The target was an SHSP domain-containing protein from an Acidobacteriota bacterium.

Target sequence: MECTKMTERVPIRKPTSIFDQLREMQDRVTQRAYEISEQNGGASGSDLENWTRAERELVWKPAFELSEKDGQFQLEAAIAGVEAKDIHVEVTAEDIVLTADTQHRHSERKGMVHYCEFVTGKMFRSIHLPKKIDPDKVKAEFKNGLLRLTAEIAEEARTKKRKRQAA

Starting binder sequence: MKKLKRRLRRALSRIIFRMFKRGFREFFEELEREGFSDEEKMRLALKFLREMYKFKDKALEFLAEMEKEQ

A model of the two together, with the target as the first chain:
Amino acid sequence: MECTKMTERVPIRKPTSIFDQLREMQDRVTQRAYEISEQNGGASGSDLENWTRAERELVWKPAFELSEKDGQFQLEAAIAGVEAKDIHVEVTAEDIVLTADTQHRHSERKGMVHYCEFVTGKMFRSIHLPKKIDPDKVKAEFKNGLLRLTAEIAEEARTKKRKRQAA
Amino acid sequence: MKKLKRRLRRALSRIIFRMFKRGFREFFEELEREGFSDEEKMRLALKFLREMYKFKDKALEFLAEMEKEQ
């Protein structure tokens, strides 16, 4: 990675507001599913499909890859159309949560929109880790629409006291 | 038999949707009431969502299989 490229660091935060964000997101999806049902005149057999449609309209879930090498997890997520400052990463020992507000708004467009496949809501992706990590040793960078995150897998803390002394 | 299966599918879909609508709200309210830390609330909410979405996917598969029977 060359230093002259626009690689931006993304701050890592511990959970402070993700619970409220999850609740709000689920409320919005539920309400939207109800609205879709009313628009269809309550068509039978479509309630769960309306739920799935609402989720797809309101929650952008970027593709990701999680791999493991040399005691670390490496995560890559494809997040096009956002800036690094709008990406929020919250971590625990067991989970990584990515959120971002989308940059796409129809209010900036004049004229008739014939088709739009953009997700109008929030980017949200949660990853449950197969091994615990040290939440204080997570780094994330964003470049060219790719978020790259590394997280150190927790050592055998019950037997590795030297690690605590060196920190 | 097709008419009965359509009625059953509709009823199941509606019941499951109502369960999700109420269940998410009540689950999040209960976690708030219990006074868990932010990390604990995040962990529990994420686990709940994973399990509920697995259930939703299985329900959709089941309903789709009912529709395909001729």

All structures and effects on binding described here came from computation, not from experiment.

Trial 1 made two changes in the binder's first helix, S13→Q and F28→W. S13 had hydrogen-bonded to the backbone of target D47 and L48, while F28 had rested against target F19, L22, R23 and Q26. The pair was predicted to be deleterious, so the starting design remained the incumbent. The variant could not be placed reliably on the target, leaving no new contacts to interpret. Both replacements were larger, and either might have crowded its site.

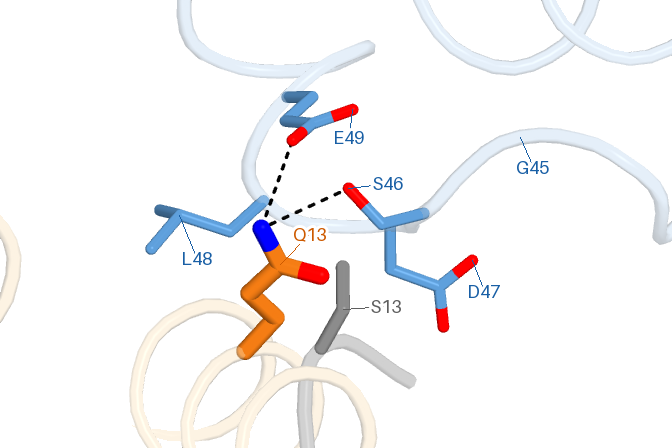
Binder S13→Q near target S46, D47 and L48, with the old side chain in gray, the new one in orange and target residues in blue. In every panel, a dashed line is a polar contact in that particular model; only those that persist from model to model count as bonds in the text.

Trial 2 combined R10→Y and F17→N on the first helix. R10 had only grazed target S44 and G45, whereas F17 had lain against target A33, Y34, D47 and W51. Computed binding went down, and both changes were dropped. Y10 settled against S44 and G45, but N17 reached only D47, and binder S13 lost its hydrogen bond to that residue's backbone. Trading a broad aromatic ring for a short polar amide was a plausible cause, though the changes were not separated.

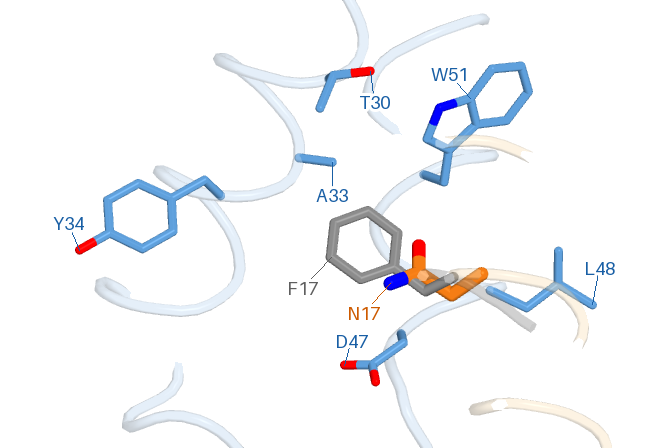
Binder F17→N with target A33, Y34, D47 and W51.

In trial 3, F24→L replaced a first-helix ring that had touched target Q26 and W51. The change was predicted to be neutral, and the incumbent stayed. L24 kept Q26 but no longer reached W51, suggesting that a smaller hydrophobic side chain could do about as well here as an aromatic one.

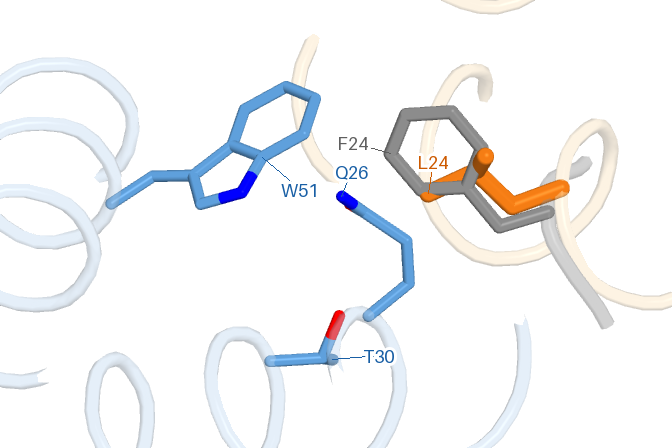
Binder F24→L beside target Q26, T30 and W51.

Trial 4 made Y53→F in the second helix, where the tyrosine had hydrogen-bonded to target Q26 and E55 and leaned against the latter. The variant scored below the incumbent and was set aside. F53 still touched E55 but formed neither hydrogen bond. Because phenylalanine is tyrosine without the hydroxyl, that group's polar interactions were the likely source of the difference.

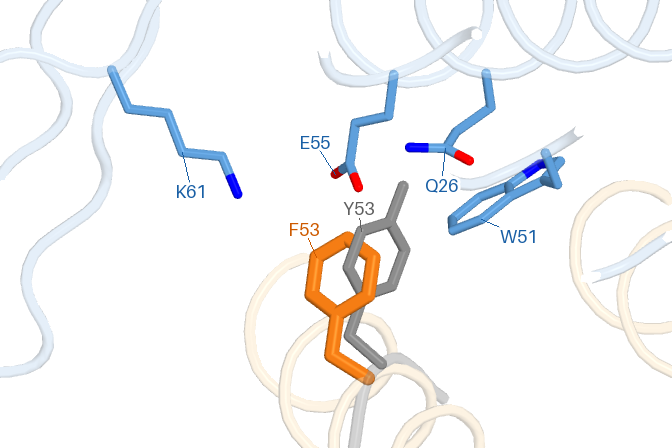
Binder Y53→F among target Q26, W51, E55 and K61.

Trial 5 paired M1→S with L31→V. M1, at the binder's amino terminus, had made no lasting contact with the target, and L31, in the first helix, had touched target F19. Computed binding went up sharply, and this design became the incumbent.

V31 still met F19, and S1 stayed off the interface. Elsewhere, binder E39 reached target P15, binder K56 gained a hydrogen bond to target T52, binder Y53 switched a hydrogen bond from target E55 to W51, and binder F28 lost target Q26. The shorter valine may have let the helices seat differently, although its contribution was not isolated.

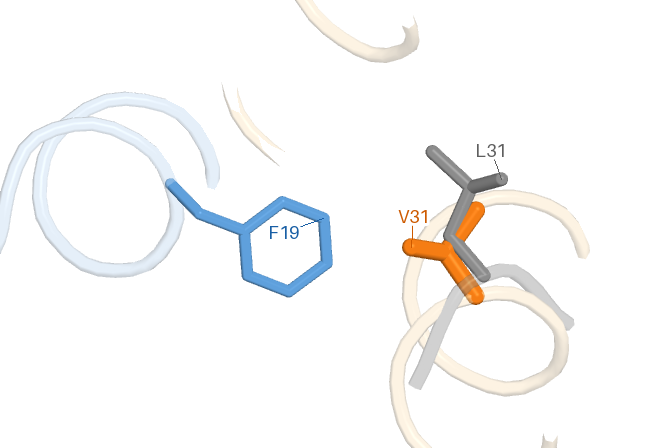
Binder L31→V next to target F19.

Trial 6 introduced K41→Y in the second helix, where the lysine had lain alongside target F19. The change was predicted to be severely damaging and was discarded. Y41 also touched F19, but binder A45 lost that residue, and binder L46 and L49 both lost target L22. A lysine can lay its flexible hydrocarbon stem along an aromatic ring, whereas the rigid, bulky tyrosine may have propped the helix away from this hydrophobic patch.

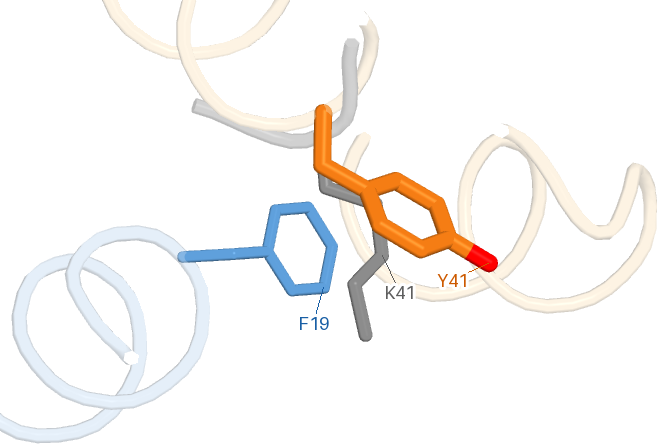
Binder K41→Y alongside target F19.

Trial 7 combined R14→N with V31→L, both in the first helix. R14 had formed a salt bridge with target D47, and V31 had contacted target F19. The variant scored far below the incumbent, so R14 and V31 were retained.

N14 touched D47 without a charge to pair with it, and L31 still met F19. Several shifts from trial 5 were reversed: binder Y53 returned from target W51 to E55, binder K56 lost its hydrogen bond to target T52, and binder F28 regained target Q26. This supported the idea that position 31 influenced how the binder sat, but the missing salt bridge could also have accounted for the decline.

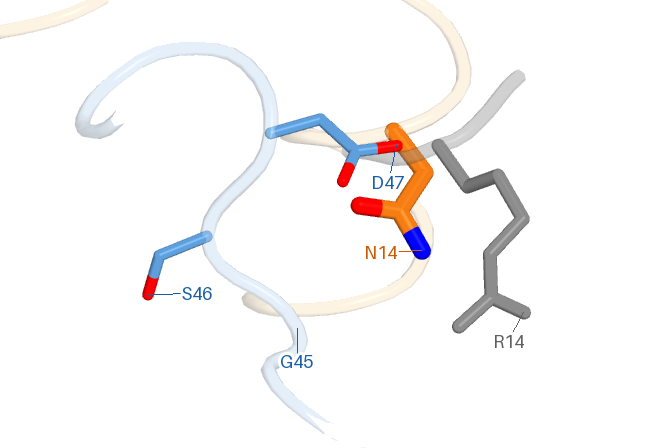
Binder R14→N near target G45, S46 and D47.

Trial 8 made R9→N and F28→Q on the same helix. R9 had been salt-bridged to target E49, while F28 had contacted target F19, L22 and R23, with a backbone hydrogen bond to R23 as well. Computed binding went down steeply, and neither change was kept. N9 fell out of contact, and Q28 touched F19 and hydrogen-bonded to R23 but lost L22. Binder F24 also shifted from target Q26 and W51 to F19 and L22. The lost charge pair, a polar amide in a hydrophobic patch, or both may have been responsible.

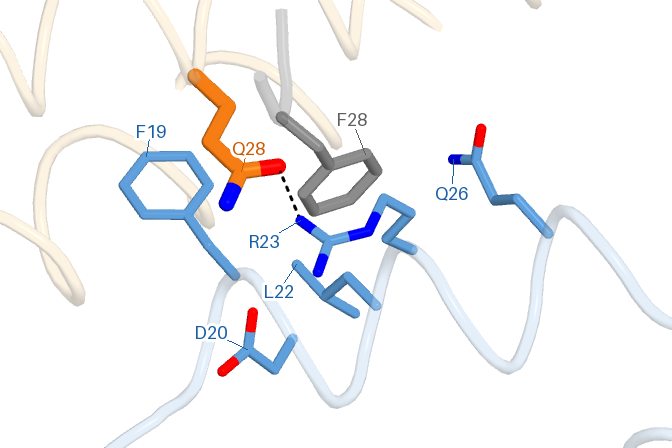
Binder F28→Q among target F19, L22, R23 and Q26.

In trial 9, M42→A shortened a second-helix side chain that had touched target P15, I18, T92 and V97. It was predicted to be beneficial, and the variant became the incumbent. A42 kept only P15 and I18, and binder Y53 lost its hydrogen bond to target W51. However, binder L46 gained target I18, and binder R50 formed a hydrogen bond to target H128. Removing bulk probably let these neighbors fit more closely, outweighing what methionine had offered.

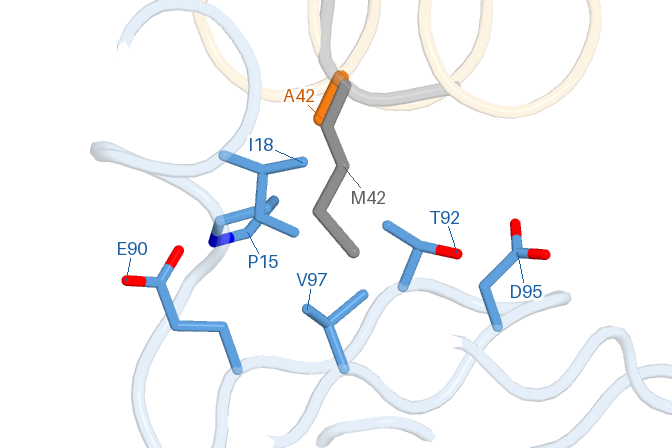
Binder M42→A with target P15, I18, T92 and V97.

Trial 10 brought together F24→I in the first helix and K56→R in the second. F24 had touched target Q26 and W51. K56 had lain against target W51, hydrogen-bonded to T52 and formed a salt bridge with E55. The variant scored above the incumbent and replaced it, carrying both changes forward.

I24 kept both partners. R56 kept W51 and the salt bridge but not the T52 bond, and binder Y53 no longer rested against W51 or E55. These contacts did not explain the gain. Arginine's flat, charged end can suit a site with both a tryptophan and a carboxylate, and isoleucine may have fitted more compactly, but neither change could be credited alone.

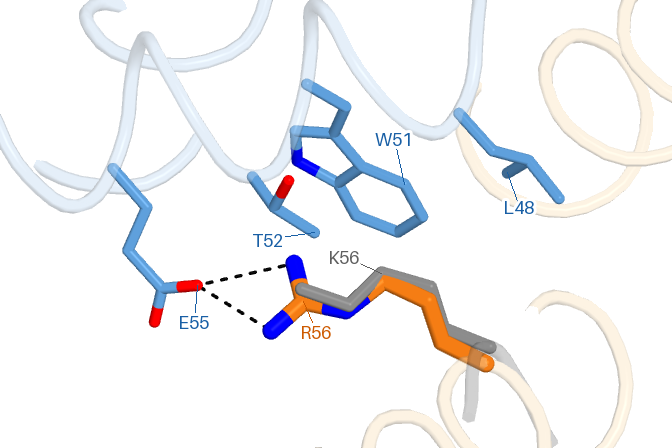
Binder K56→R beside target W51, T52 and E55.

Trial 11 tested R7→A in the first helix with A59→S in the second. R7 had lacked any consistent target partner, and A59 had just brushed target L48. Computed binding was essentially unchanged, and the incumbent stood. A7 stayed out of contact and S59 remained marginal, although binder R14 lost some close contact with target D47. Both changed positions seemed too peripheral to matter much.

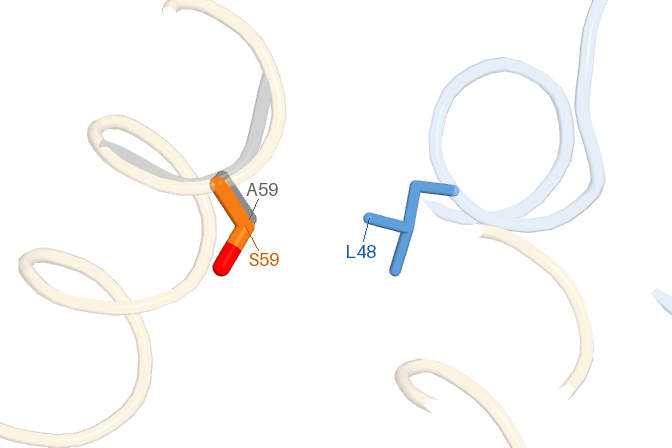
Binder A59→S near target L48.

Trial 12 made K21→V at a first-helix position that had contacted target T30. The change was predicted to be tolerated but was not adopted. V21 touched T30 just as lysine had, suggesting that this contact depended on hydrocarbon surface more than on a positive charge.

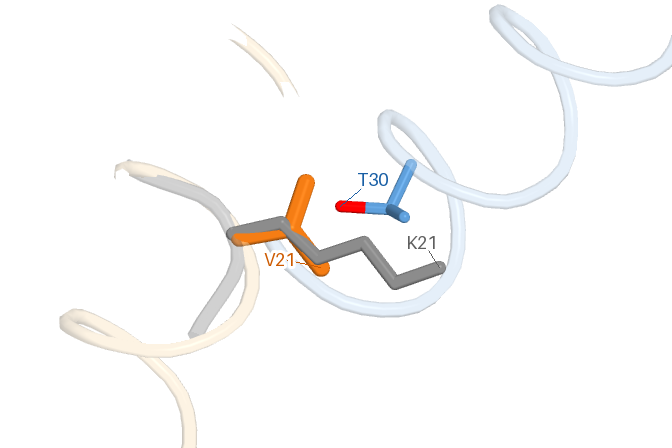
Binder K21→V next to target T30.

In trial 13, A42→I replaced the alanine that had sat against target P15 and I18. This was predicted to be deleterious, and alanine stayed. I42 contacted target I18 and F19, while binder D38 lost target T16, binder E39 lost target P15, and the distant salt bridge from binder R14 to target D47 disappeared. With both methionine and isoleucine scoring below alanine, the likely lesson was that this site left little room for a side chain, even a hydrophobic one.

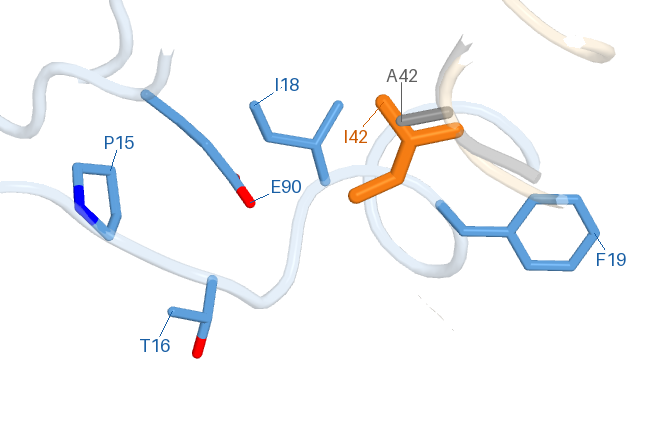
Binder A42→I among target P15, T16, I18 and F19.

Trial 14 made M66→I late in the second helix, where methionine had formed no persistent contact with the target. The variant scored about level with the incumbent and was not kept. I66 also stayed clear of the target, which probably explained the lack of effect.

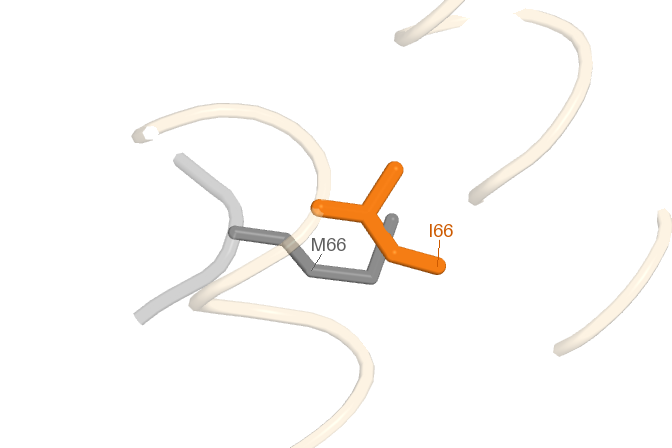
Binder M66→I, with no target residue close enough to be drawn.

Trial 15 shortened a first-helix acidic residue with E29→D. The glutamate had only skimmed target R23. The change was predicted to be neutral, leaving the incumbent in place. D29 was similarly marginal, though binder F28 gained a backbone hydrogen bond to R23. Preserving the charge at the rim of the interface apparently altered little.

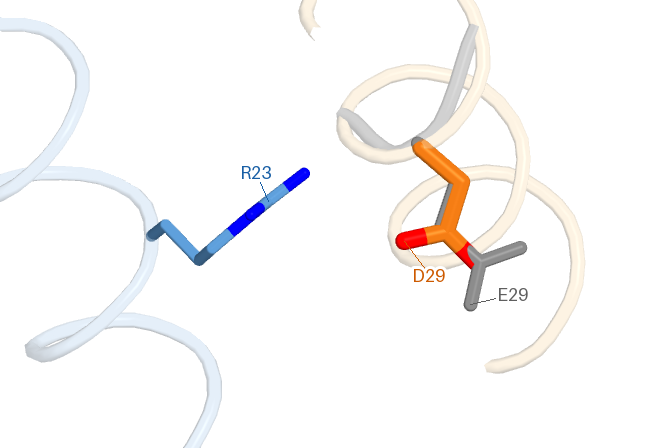
Binder E29→D near target R23.

Trial 16 combined D38→T and L60→I, far apart on the second helix. D38 had touched target T16, and L60 had touched target L48 and E49. Computed binding held about steady, and neither change was carried forward. T38 kept T16, I60 kept L48 but lost E49, and binder F17 gained target T30. The result suggested that position 38 did not need its charge and that either aliphatic residue could cover L48.

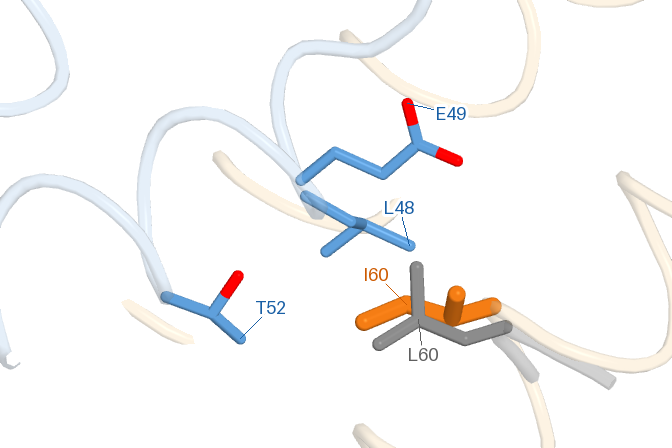
Binder L60→I with target L48, E49 and T52.

Trial 17 joined K21→V with E69→G. K21 had rested on target T30, and E69, in the binder's tail, had made no regular target contact. The pair was predicted to be tolerated, without displacing the incumbent. V21 again met T30 and G69 stayed off the interface, consistent with trial 12 and with a tail that contributed little.

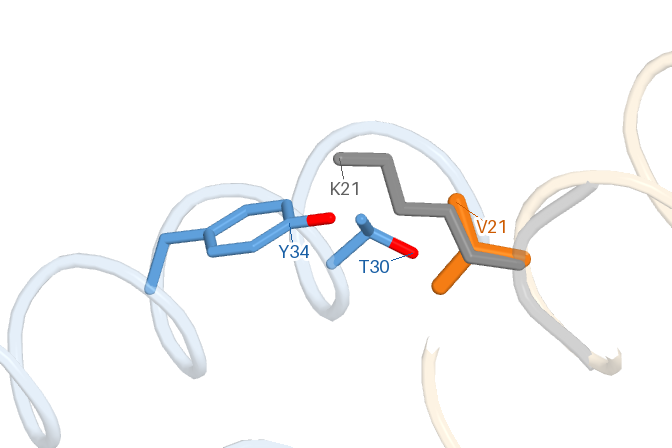
Binder K21→V beside target T30 and Y34.

Trial 18 made R10→Q and E32→M in the first helix. R10 had hydrogen-bonded to the backbone of target G42. E32 had touched target F19 while lying near the like charge of target D20. The variant scored much the same as the incumbent, which was retained. Q10 lost contact, while M32 met target F19 and R23 and removed the close pairing of negative charges. A loss and a gain may have cancelled, or both may have been unimportant.

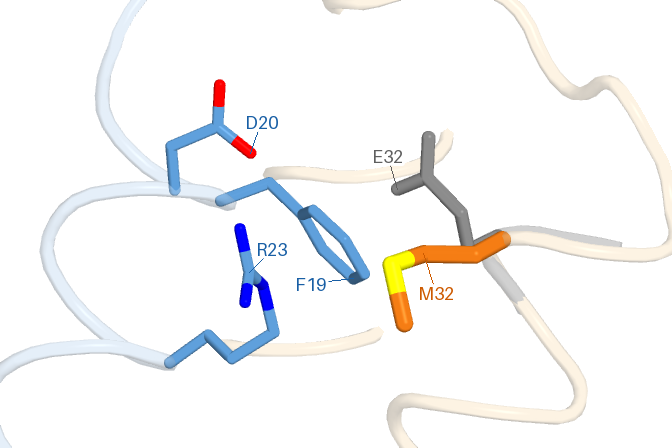
Binder E32→M among target F19, D20 and R23.

Trial 19 changed first-helix neighbors with F20→Y and K21→V. F20 had contacted target L48 and W51, and K21 had contacted target T30. Together they were predicted to be neutral and were not adopted. Y20 kept W51 but lost L48, V21 kept T30, and binder R10 lost its hydrogen bond to target G42. Keeping an aromatic ring against W51 may have been sufficient.

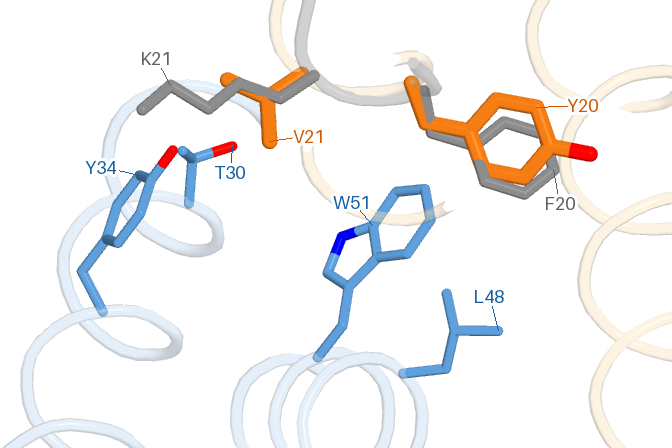
Binder F20→Y and K21→V with target T30, Y34, L48 and W51.

The best design overall was the incumbent established in trial 10, carrying M1→S, F24→I, L31→V, M42→A and K56→R. It scored far above the starting design, and its interface was predicted with confidence.

Final binder sequence: SKKLKRRLRRALSRIIFRMFKRGIREFFEEVEREGFSDEEKARLALKFLREMYKFRDKALEFLAEMEKEQ

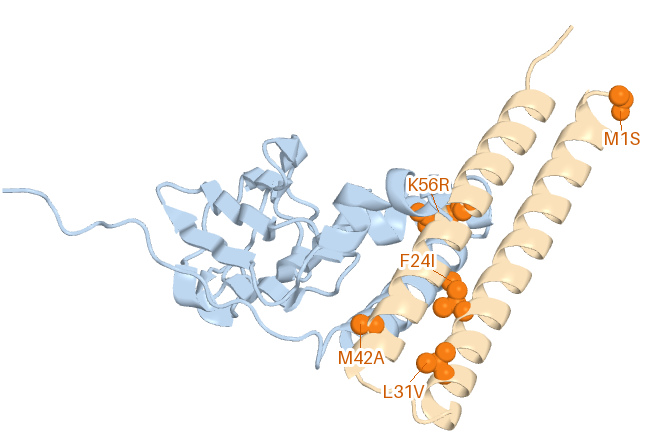
The whole final complex, with the target in pale blue, the binder in pale orange and side chains that differ from the start as orange spheres.

The predictions favored a binder whose helices covered two hydrophobic regions of the target. Around target L48 and W51, the binder supplied I16, F17, F20, I24 and L60. There was some latitude here: leucine could stand in for phenylalanine at 24, and tyrosine at 20 and isoleucine at 60 were tolerated in paired changes. Around target I18, F19 and L22, the binder supplied F28, V31, A42, A45, L46, L49 and the flexible K41. Size appeared to matter more in this region, most clearly in the preference for alanine at 42. Valine also seemed preferable to leucine at 31, though that evidence came only from paired changes.

The favored design surrounded these regions with polar contacts. Binder R9, R14, R50 and R56 placed positive charges against target E49, D47, D95 and E55, respectively. The small binder S13 hydrogen-bonded to target S46 and the backbone of D47 and L48, and binder Y53, whose hydroxyl was supported by a single-change comparison, hydrogen-bonded to target Q26.

The predictions argued against tyrosine at binder position 41, larger side chains at 42 and removal of the hydroxyl at 53. Less certainly, because the changes came in pairs, they disfavored polar amides in place of F17 or F28, enlargement of S13 or F28, and loss of the charge at R9 or R14. The changes tried at binder positions 7, 21, 29, 32, 38, 59, 66 and 69 made little difference to computed binding.